Designing a minibinder against a predicted metal-binding protein

Our target is a predicted metal-binding protein from Methanopyri, or possibly one domain of it.

Target sequence: MSKKLLRRCAAQLKRVQDALGDDAVVSEVDLFVARCGCVGVVFMVRGVELRDISDEVLDGLEEAGKALGVRPDVVYARVVPGTQVVIDLAVRTLCDTCRREFSGEEPRPDLKVLRGATER

Starting binder, 85 residues: GELVVTYIALLRHKETGERRFFTIEITVDEDLLDDDFDIDDLVRLFSEDADVVVEYVRRLFPDYDIEDIFVKLRFKILRELRRRR

Folding the sequences together gives this model.
Amino acid sequence: MSKKLLRRCAAQLKRVQDALGDDAVVSEVDLFVARCGCVGVVFMVRGVELRDISDEVLDGLEEAGKALGVRPDVVYARVVPGTQVVIDLAVRTLCDTCRREFSGEEPRPDLKVLRGATER
Amino acid sequence: GELVVTYIALLRHKETGERRFFTIEITVDEDLLDDDFDIDDLVRLFSEDADVVVEYVRRLFPDYDIEDIFVKLRFKILRELRRRR
Repeated sequence: MSKKLLRRCAAQLKRVQDALGDDAVVSEVDLFVARCGCVGVVFMVRGVELRDISDEVLDGLEEAGKALGVRPDVVYARVVPGTQVVIDLAVRTLCDTCRREFSGEEPRPDLKVLRGATER
Repeated sequence: GELVVTYIALLRHKETGERRFFTIEITVDEDLLDDDFDIDDLVRLFSEDADVVVEYVRRLFPDYDIEDIFVKLRFKILRELRRRR
């Protein structure tokens, strides 16, 4: 089980790494669940600037999330607070409550790209 | 390998509104998980543990409300060193 999930995570890490290119390093995959029922996957990246995250990278990230069982209600990239260079590339499935409350938030200073639930 | 299960509580001070995080990390033997374990199983596991985590956090931080709790399962996938340039 964990071996199968580990292989799936490694495959999707490679997909995201390939989309980012050789200068970036994707080293960790986090699967998460919030108490409200939201779920997500986060890839931790170094060696790329937030402004250099392309649509191709976000498309690859979306596909990686789907492959791990995460419906891409929200897809985003952001600088991890308290770091200079660590970027989270994330895909989230929103629970019913969060989906109802989702308003397509304005870009925040630490958030470069946001694709909302209504785009799909 | 070993898996790191992390519980993260987002706390809000009842009087000031100050936000802070509190984190609990547990290392779990990967072999204890069923072969079919997936993200849905993580959701079910967290549902079973959530009340215990809430009670523990409330005891440690009586002046804070719990704004959110989530669980994270981290996979560290290190690249092969000999494949460096």

The site centers on a target strand running through V29, D30, L31, F32 and V33 toward a loop bearing R35. Beside it lie V39 and a helix carrying L5, L6, C9 and L13. The binder pairs its third strand with the target strand, while its first helix rests on V33 and V39.

All structures and binding effects here come from computation, so please read none of them as measurements. We compare each design with the template, meaning the best binder so far.

We begin with D34->F, L73->N and I77->N, which together give a large predicted loss. No reliable pose emerges. In the template, binder L73 and I77 both pair with the target backbone, and I77 rests on target L6, C9, A10 and L13. Polar asparagine probably suits that greasy patch poorly.

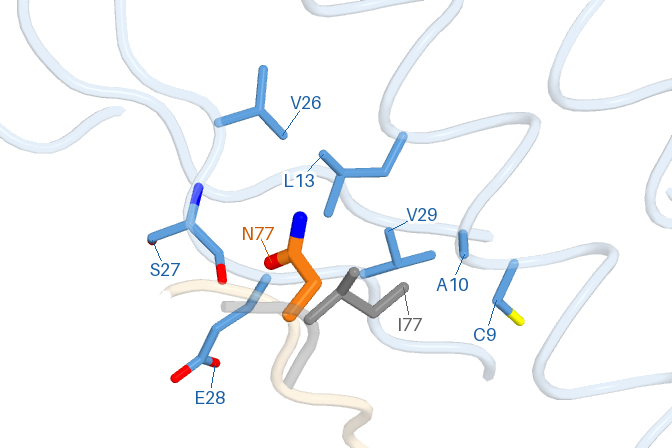
Binder I77->N near target C9, A10, L13 and V29, with the old side chain gray, the new one orange and target residues blue. Each close-up shows one of several predicted models, with close polar atoms joined by dashes; the text follows the consensus of the predictions, so the two can differ.

A design with F37->S, L42->M and I69->Q underperforms in silico. Its placement is uncertain, so we can only reason from the template, where binder F37 covers target L5 and binder L42 meets target V33. Serine may be too small and polar to replace the ring.

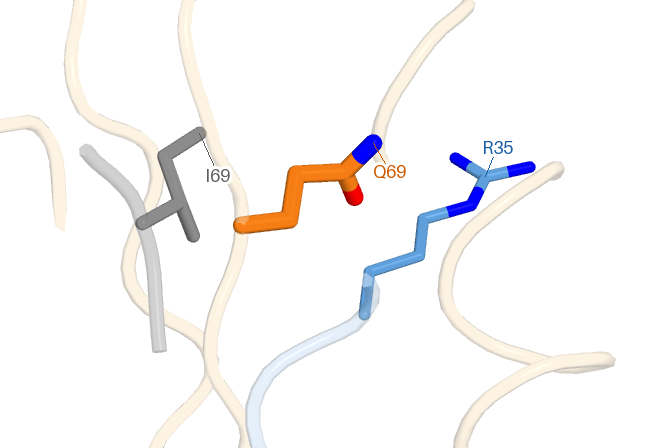
Binder I69->Q beside target R35.

Combining I69->E, K72->R and R74->H is predicted to weaken binding. Again we have no trustworthy pose. Binder K72 forms a salt bridge with target D30, and binder R74 with target E28 and D30. Arginine preserves the charge at 72, but mostly neutral histidine would probably give up the bridges at 74.

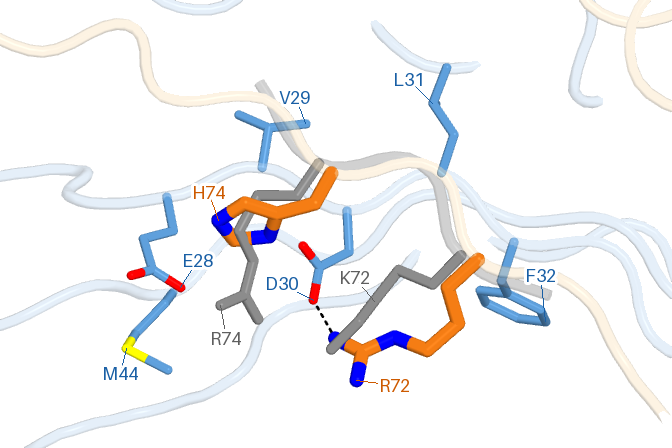
Binder R74->H and K72->R near target E28, D30 and F32.

The single mutation F75->L is predicted to improve binding, and it enters the template. Phenylalanine touched target L5, L6, C9 and L31, whereas leucine touches L6 and keeps the backbone hydrogen bond to target V29. The reduced packing does not explain the gain, though a smaller side chain may let the strand settle more comfortably.

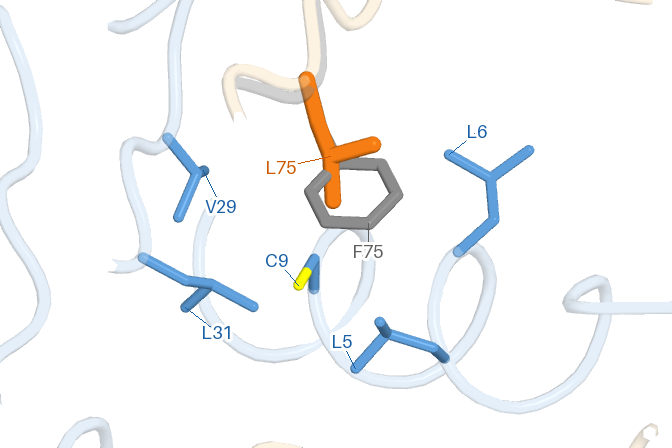
Binder F75->L among target L5, L6, C9, V29 and L31.

With I39->Y, K72->Y and R82->I, the design badly underperforms in silico. It cannot be placed with confidence. Binder I39 had rested on target V39 and G69, and R82 only grazed the target. Tyrosine at 72 cannot form the salt bridge to target D30, which is one plausible cost.

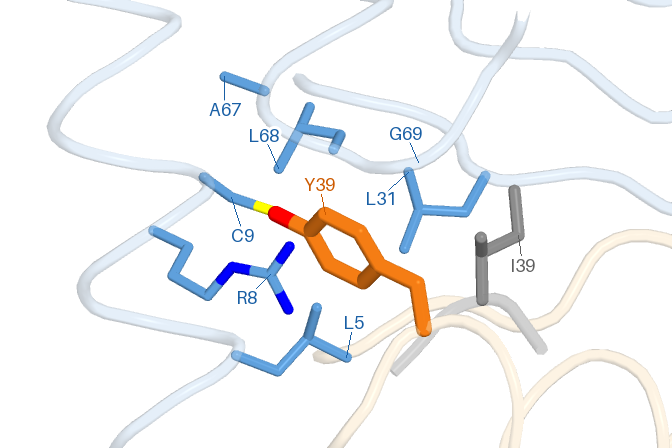
Binder I39->Y, laid onto the earlier design's pose, near target L5, L31, L68 and G69.

Next come I39->F, V54->E and R84->Y, a predicted gain that becomes our template. The pose shifts, and binder F39 spreads across target L31, V33, V39 and V70, a nonpolar surface well suited to a ring. Binder E54 forms a salt bridge with target R35, which valine hardly reached. Binder Y84 meets target A10 and K14, where arginine had no lasting contact. Any of these could contribute.

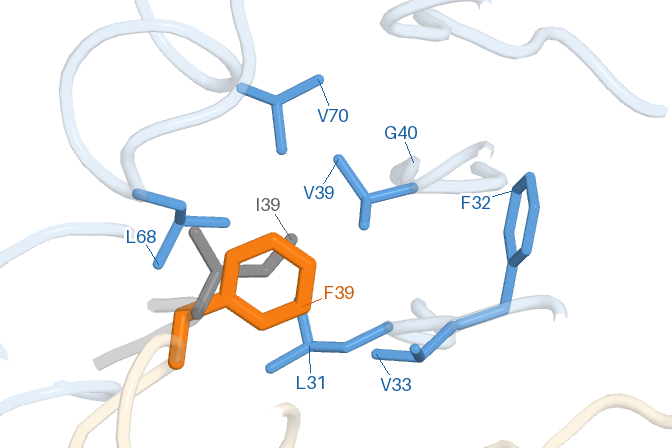
Binder I39->F near target L31, V33, V39 and V70.

D36->R, D51->Q and K76->E are together predicted to impair binding. None of these binder positions has much target contact before or after, so direct contacts explain little. The pose moves, however, and binder E30 and F37 lose contacts with target M1 and S2, respectively.

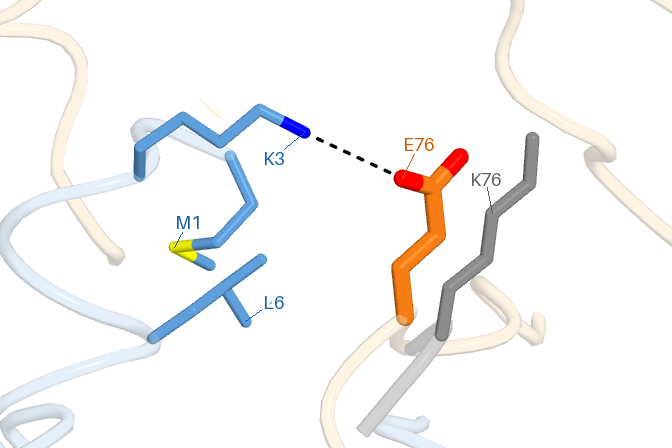
Binder K76->E near target M1, K3 and L6.

K72->M on its own brings a predicted loss. Methionine still lies against target D30 and also reaches target F32, but the salt bridge to D30 disappears. Because this mutation is isolated, we can reasonably infer that the charge pair is worth more than the added packing.

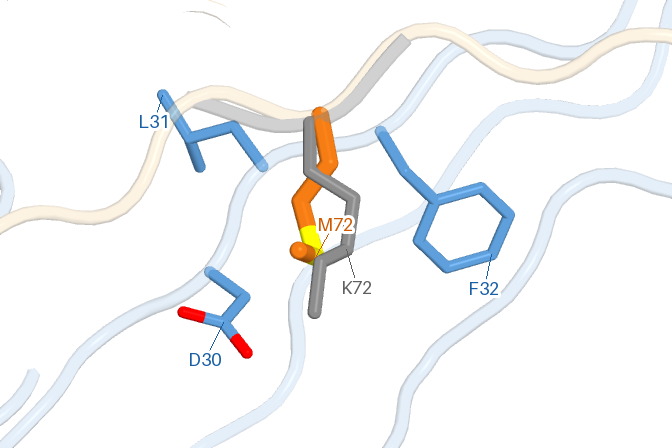
Binder K72->M beside target D30, L31 and F32.

A50->R, K72->V and I77->L are predicted to weaken binding sharply. No dependable pose is found. Valine again removes the charge facing target D30, and arginine would put a positive charge near target R35. Leucine may also alter the fit that binder I77 had against target L13 and V29.

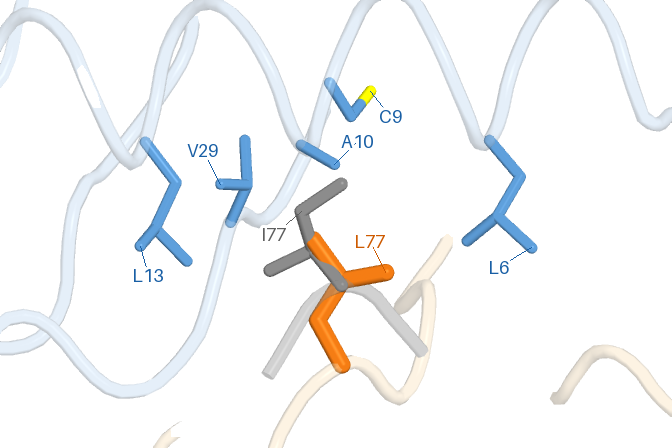
Binder I77->L near target L6, C9, A10, L13 and V29.

For F39->Y, F70->L and L81->F, we see a large predicted loss. In a shifted pose, binder Y39 hydrogen-bonds to the backbone of target G40 but leaves target V33. Binder L70 still meets target A34, while binder F81 only brushes target L13, where leucine had packed. The new hydrogen bond apparently cannot make up for the other changes.

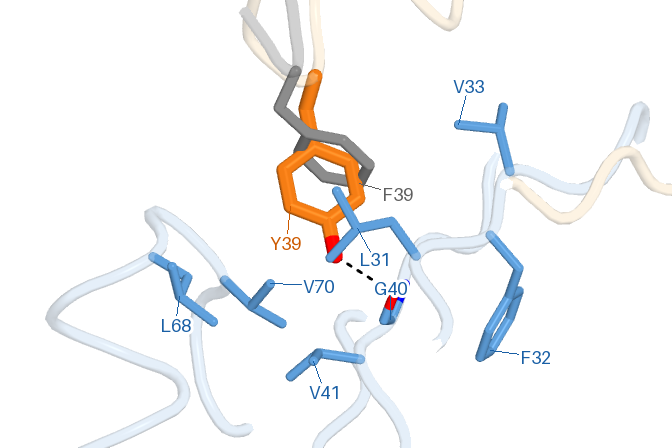
Binder F39->Y near target L31, V33, G40 and V70.

The design carrying F37->R, E54->W and I69->L underperforms in silico by a wide margin. Arginine largely gives up the hold that binder F37 had on target S2 and L5. Tryptophan lies against target R35 but cannot replace glutamate's salt bridge, while binder L69 keeps its backbone bond to R35. Positions 37 and 54 are the likelier causes.

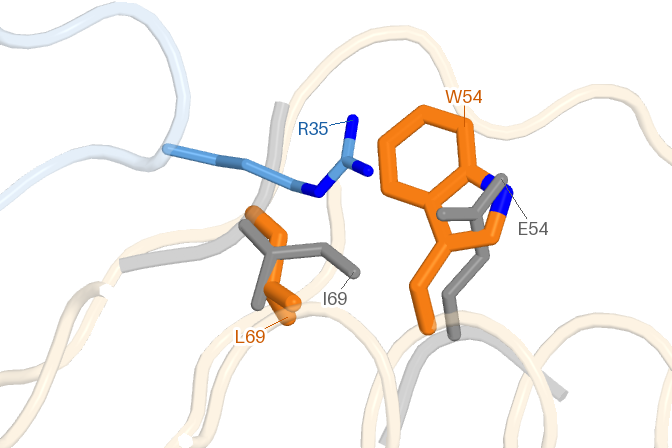
Binder I69->L and E54->W around target R35.

Now take F46->W, E54->W and V71->W, which are predicted to impair binding severely. The pose shifts, and binder W46 loses the contacts phenylalanine made with target V33, A34 and R35. The salt bridge from position 54 also goes. Binder W71 stays on target V33, but binder F39 and L42 leave it, suggesting that the added bulk crowds this area.

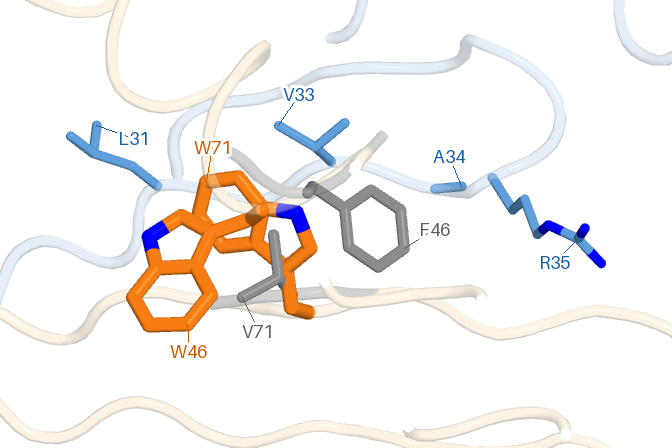
Binder V71->W and F46->W near target L31, V33, A34 and R35.

A predicted loss follows from D35->Y, F39->L and L81->E. As the pose moves, binder position 35 loses its backbone bonds to target K3 and K4, and position 81 lets go of target L13. Binder L39 reaches only target G69, so leucine seems a poor substitute for the ring's broad coverage.

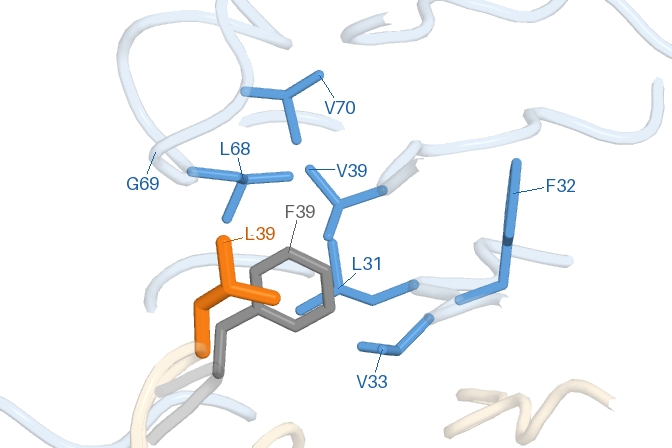
Binder F39->L near target L31, V33, V39, G69 and V70.

F37->Y, L42->M and E54->V also underperform in silico. Binder Y37 only skims target S2 and L5, and binder M42 trades target L31 and V33 for M1. Valine at 54 touches target R35 without a salt bridge. Both packing and charge pairing suffer, and we cannot separate their effects.

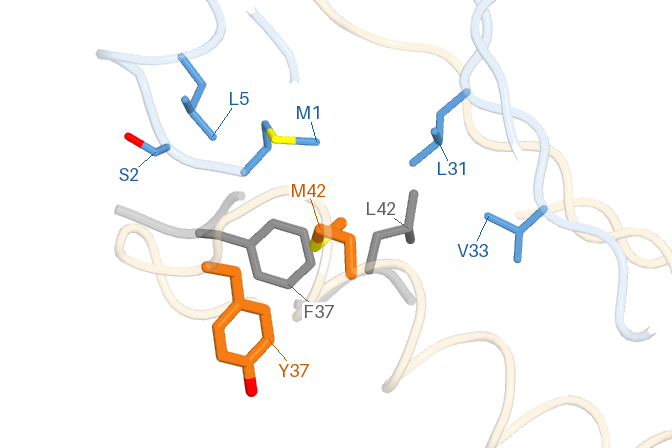
Binder F37->Y and L42->M near target M1, S2, L5, L31 and V33.

With L42->F, V71->G and K76->Y, the design outperforms the template in silico and replaces it. Binder G71 gives up side-chain packing on target V33 but keeps its backbone bond. Binder F42 stays on V33 while leaving target L31, and glycine may make room for its ring. Binder Y76 rests on target E28, and a salt bridge appears between binder D38 and target R8.

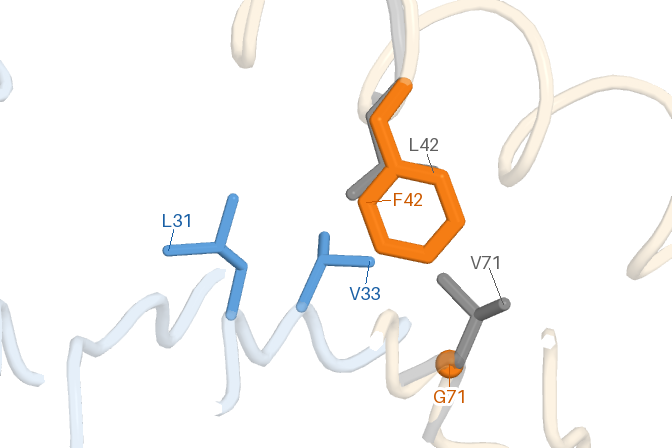
Binder V71->G and L42->F beside target L31 and V33.

Changing only F46->Q produces a large predicted loss. Phenylalanine spanned target V33, A34 and R35, while glutamine retains just V33. Since tryptophan also failed to cover this patch, albeit alongside other mutations, both the nonpolar face and the size of phenylalanine probably matter.

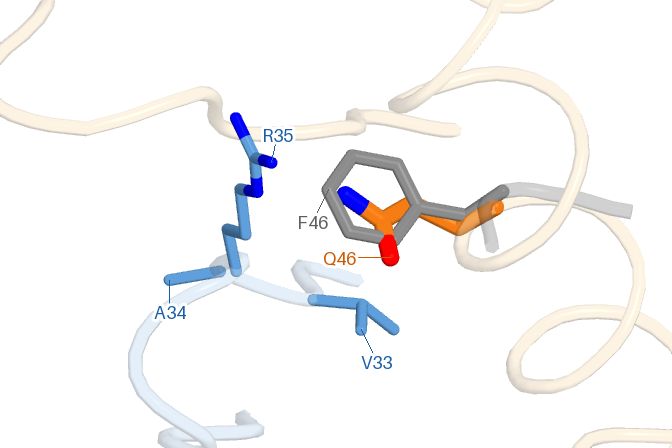
Binder F46->Q near target V33, A34 and R35.

D31->E, I69->L and F70->I are predicted to weaken binding greatly. The pose shifts, and none of the new side chains keeps a stable target contact. Binder position 69 loses its backbone bond to target R35, and position 70 leaves target A34. This end of the strand pairing seems to come undone, though such conservative substitutions offer no obvious reason.

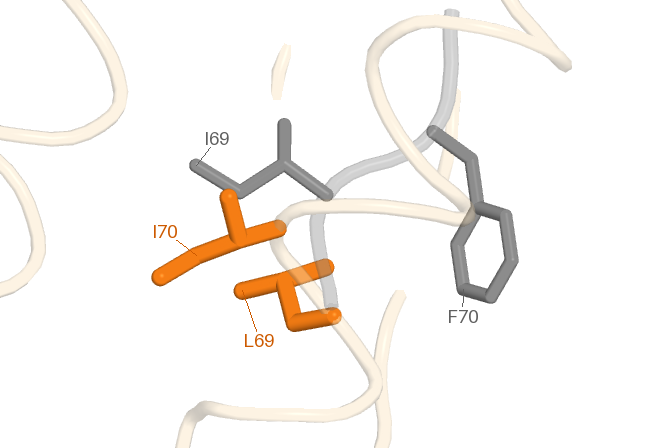
Binder I69->L and F70->I, with the old binder laid onto the new pose and no target residue close enough to draw.

F70->I, I77->M and E80->D are predicted to strengthen binding, and we carry them forward. With binder I69 retained, I70 keeps target A34 and adds F32, so this substitution can work in a different setting. Binder M77 leaves target A10, L13 and V29, and binder D80 leaves target M1 and L6. Elsewhere, binder D35 forms a salt bridge with target K3, and binder L75 packs against target L31. The gain may reflect this wider adjustment.

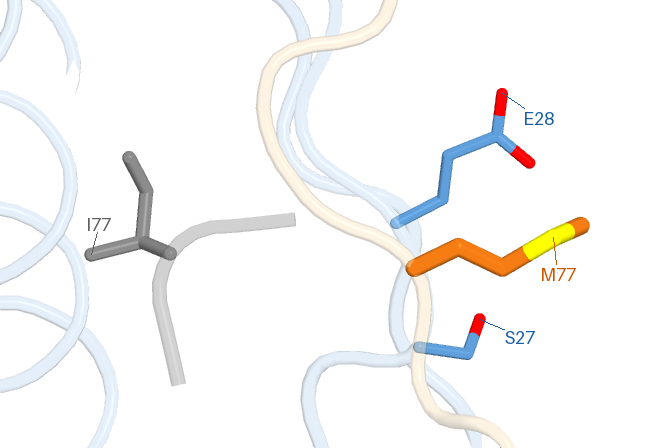
Binder I77->M, with the old binder laid onto the new pose, near target S27 and E28.

That design is our overall best, with a confidently modelled interface and a large predicted gain over the start. It carries I39->F, L42->F, V54->E, F70->I, V71->G, F75->L, K76->Y, I77->M, E80->D and R84->Y.

Final binder sequence: GELVVTYIALLRHKETGERRFFTIEITVDEDLLDDDFDFDDFVRLFSEDADVVEEYVRRLFPDYDIEDIIGKLRLYMLRDLRRYR

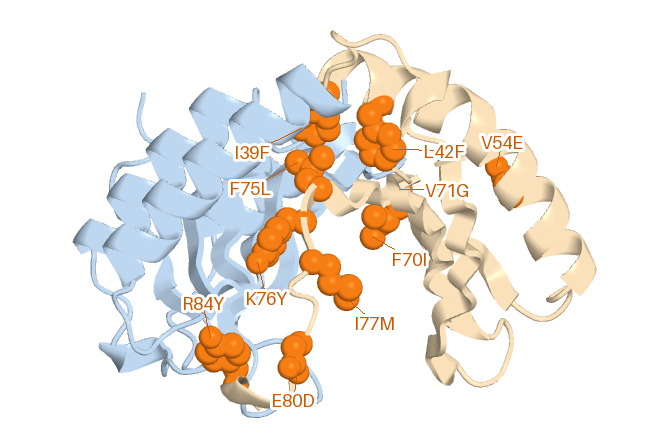
The final complex, with the target pale blue, the binder pale orange and side chains that differ from the start as orange spheres.

So what does this target want? The predictions favor a binder strand whose backbone pairs with target R35, V33, L31, V29 and S27, here through binder I69, G71, L73, L75, Y76 and L78. Along it, they favor lysine at binder position 72 to meet target D30, and leucine over phenylalanine at 75, facing target L5, L6 and C9.

On the binder's helix, they favor phenylalanine at 46 over target V33, A34 and R35. They also favor phenylalanine at 39 against target L31, V39 and V70, phenylalanine at 42 together with glycine at 71, and glutamate at 54 to pair with target R35, although those choices were only tested in groups.

The clearest things to avoid are replacing the ring at binder position 46 with a polar side chain and removing the charge at 72. More tentatively, the predictions discourage crowding target V33 with tryptophans, putting asparagine at binder positions 73 and 77, and replacing binder F37 or I69.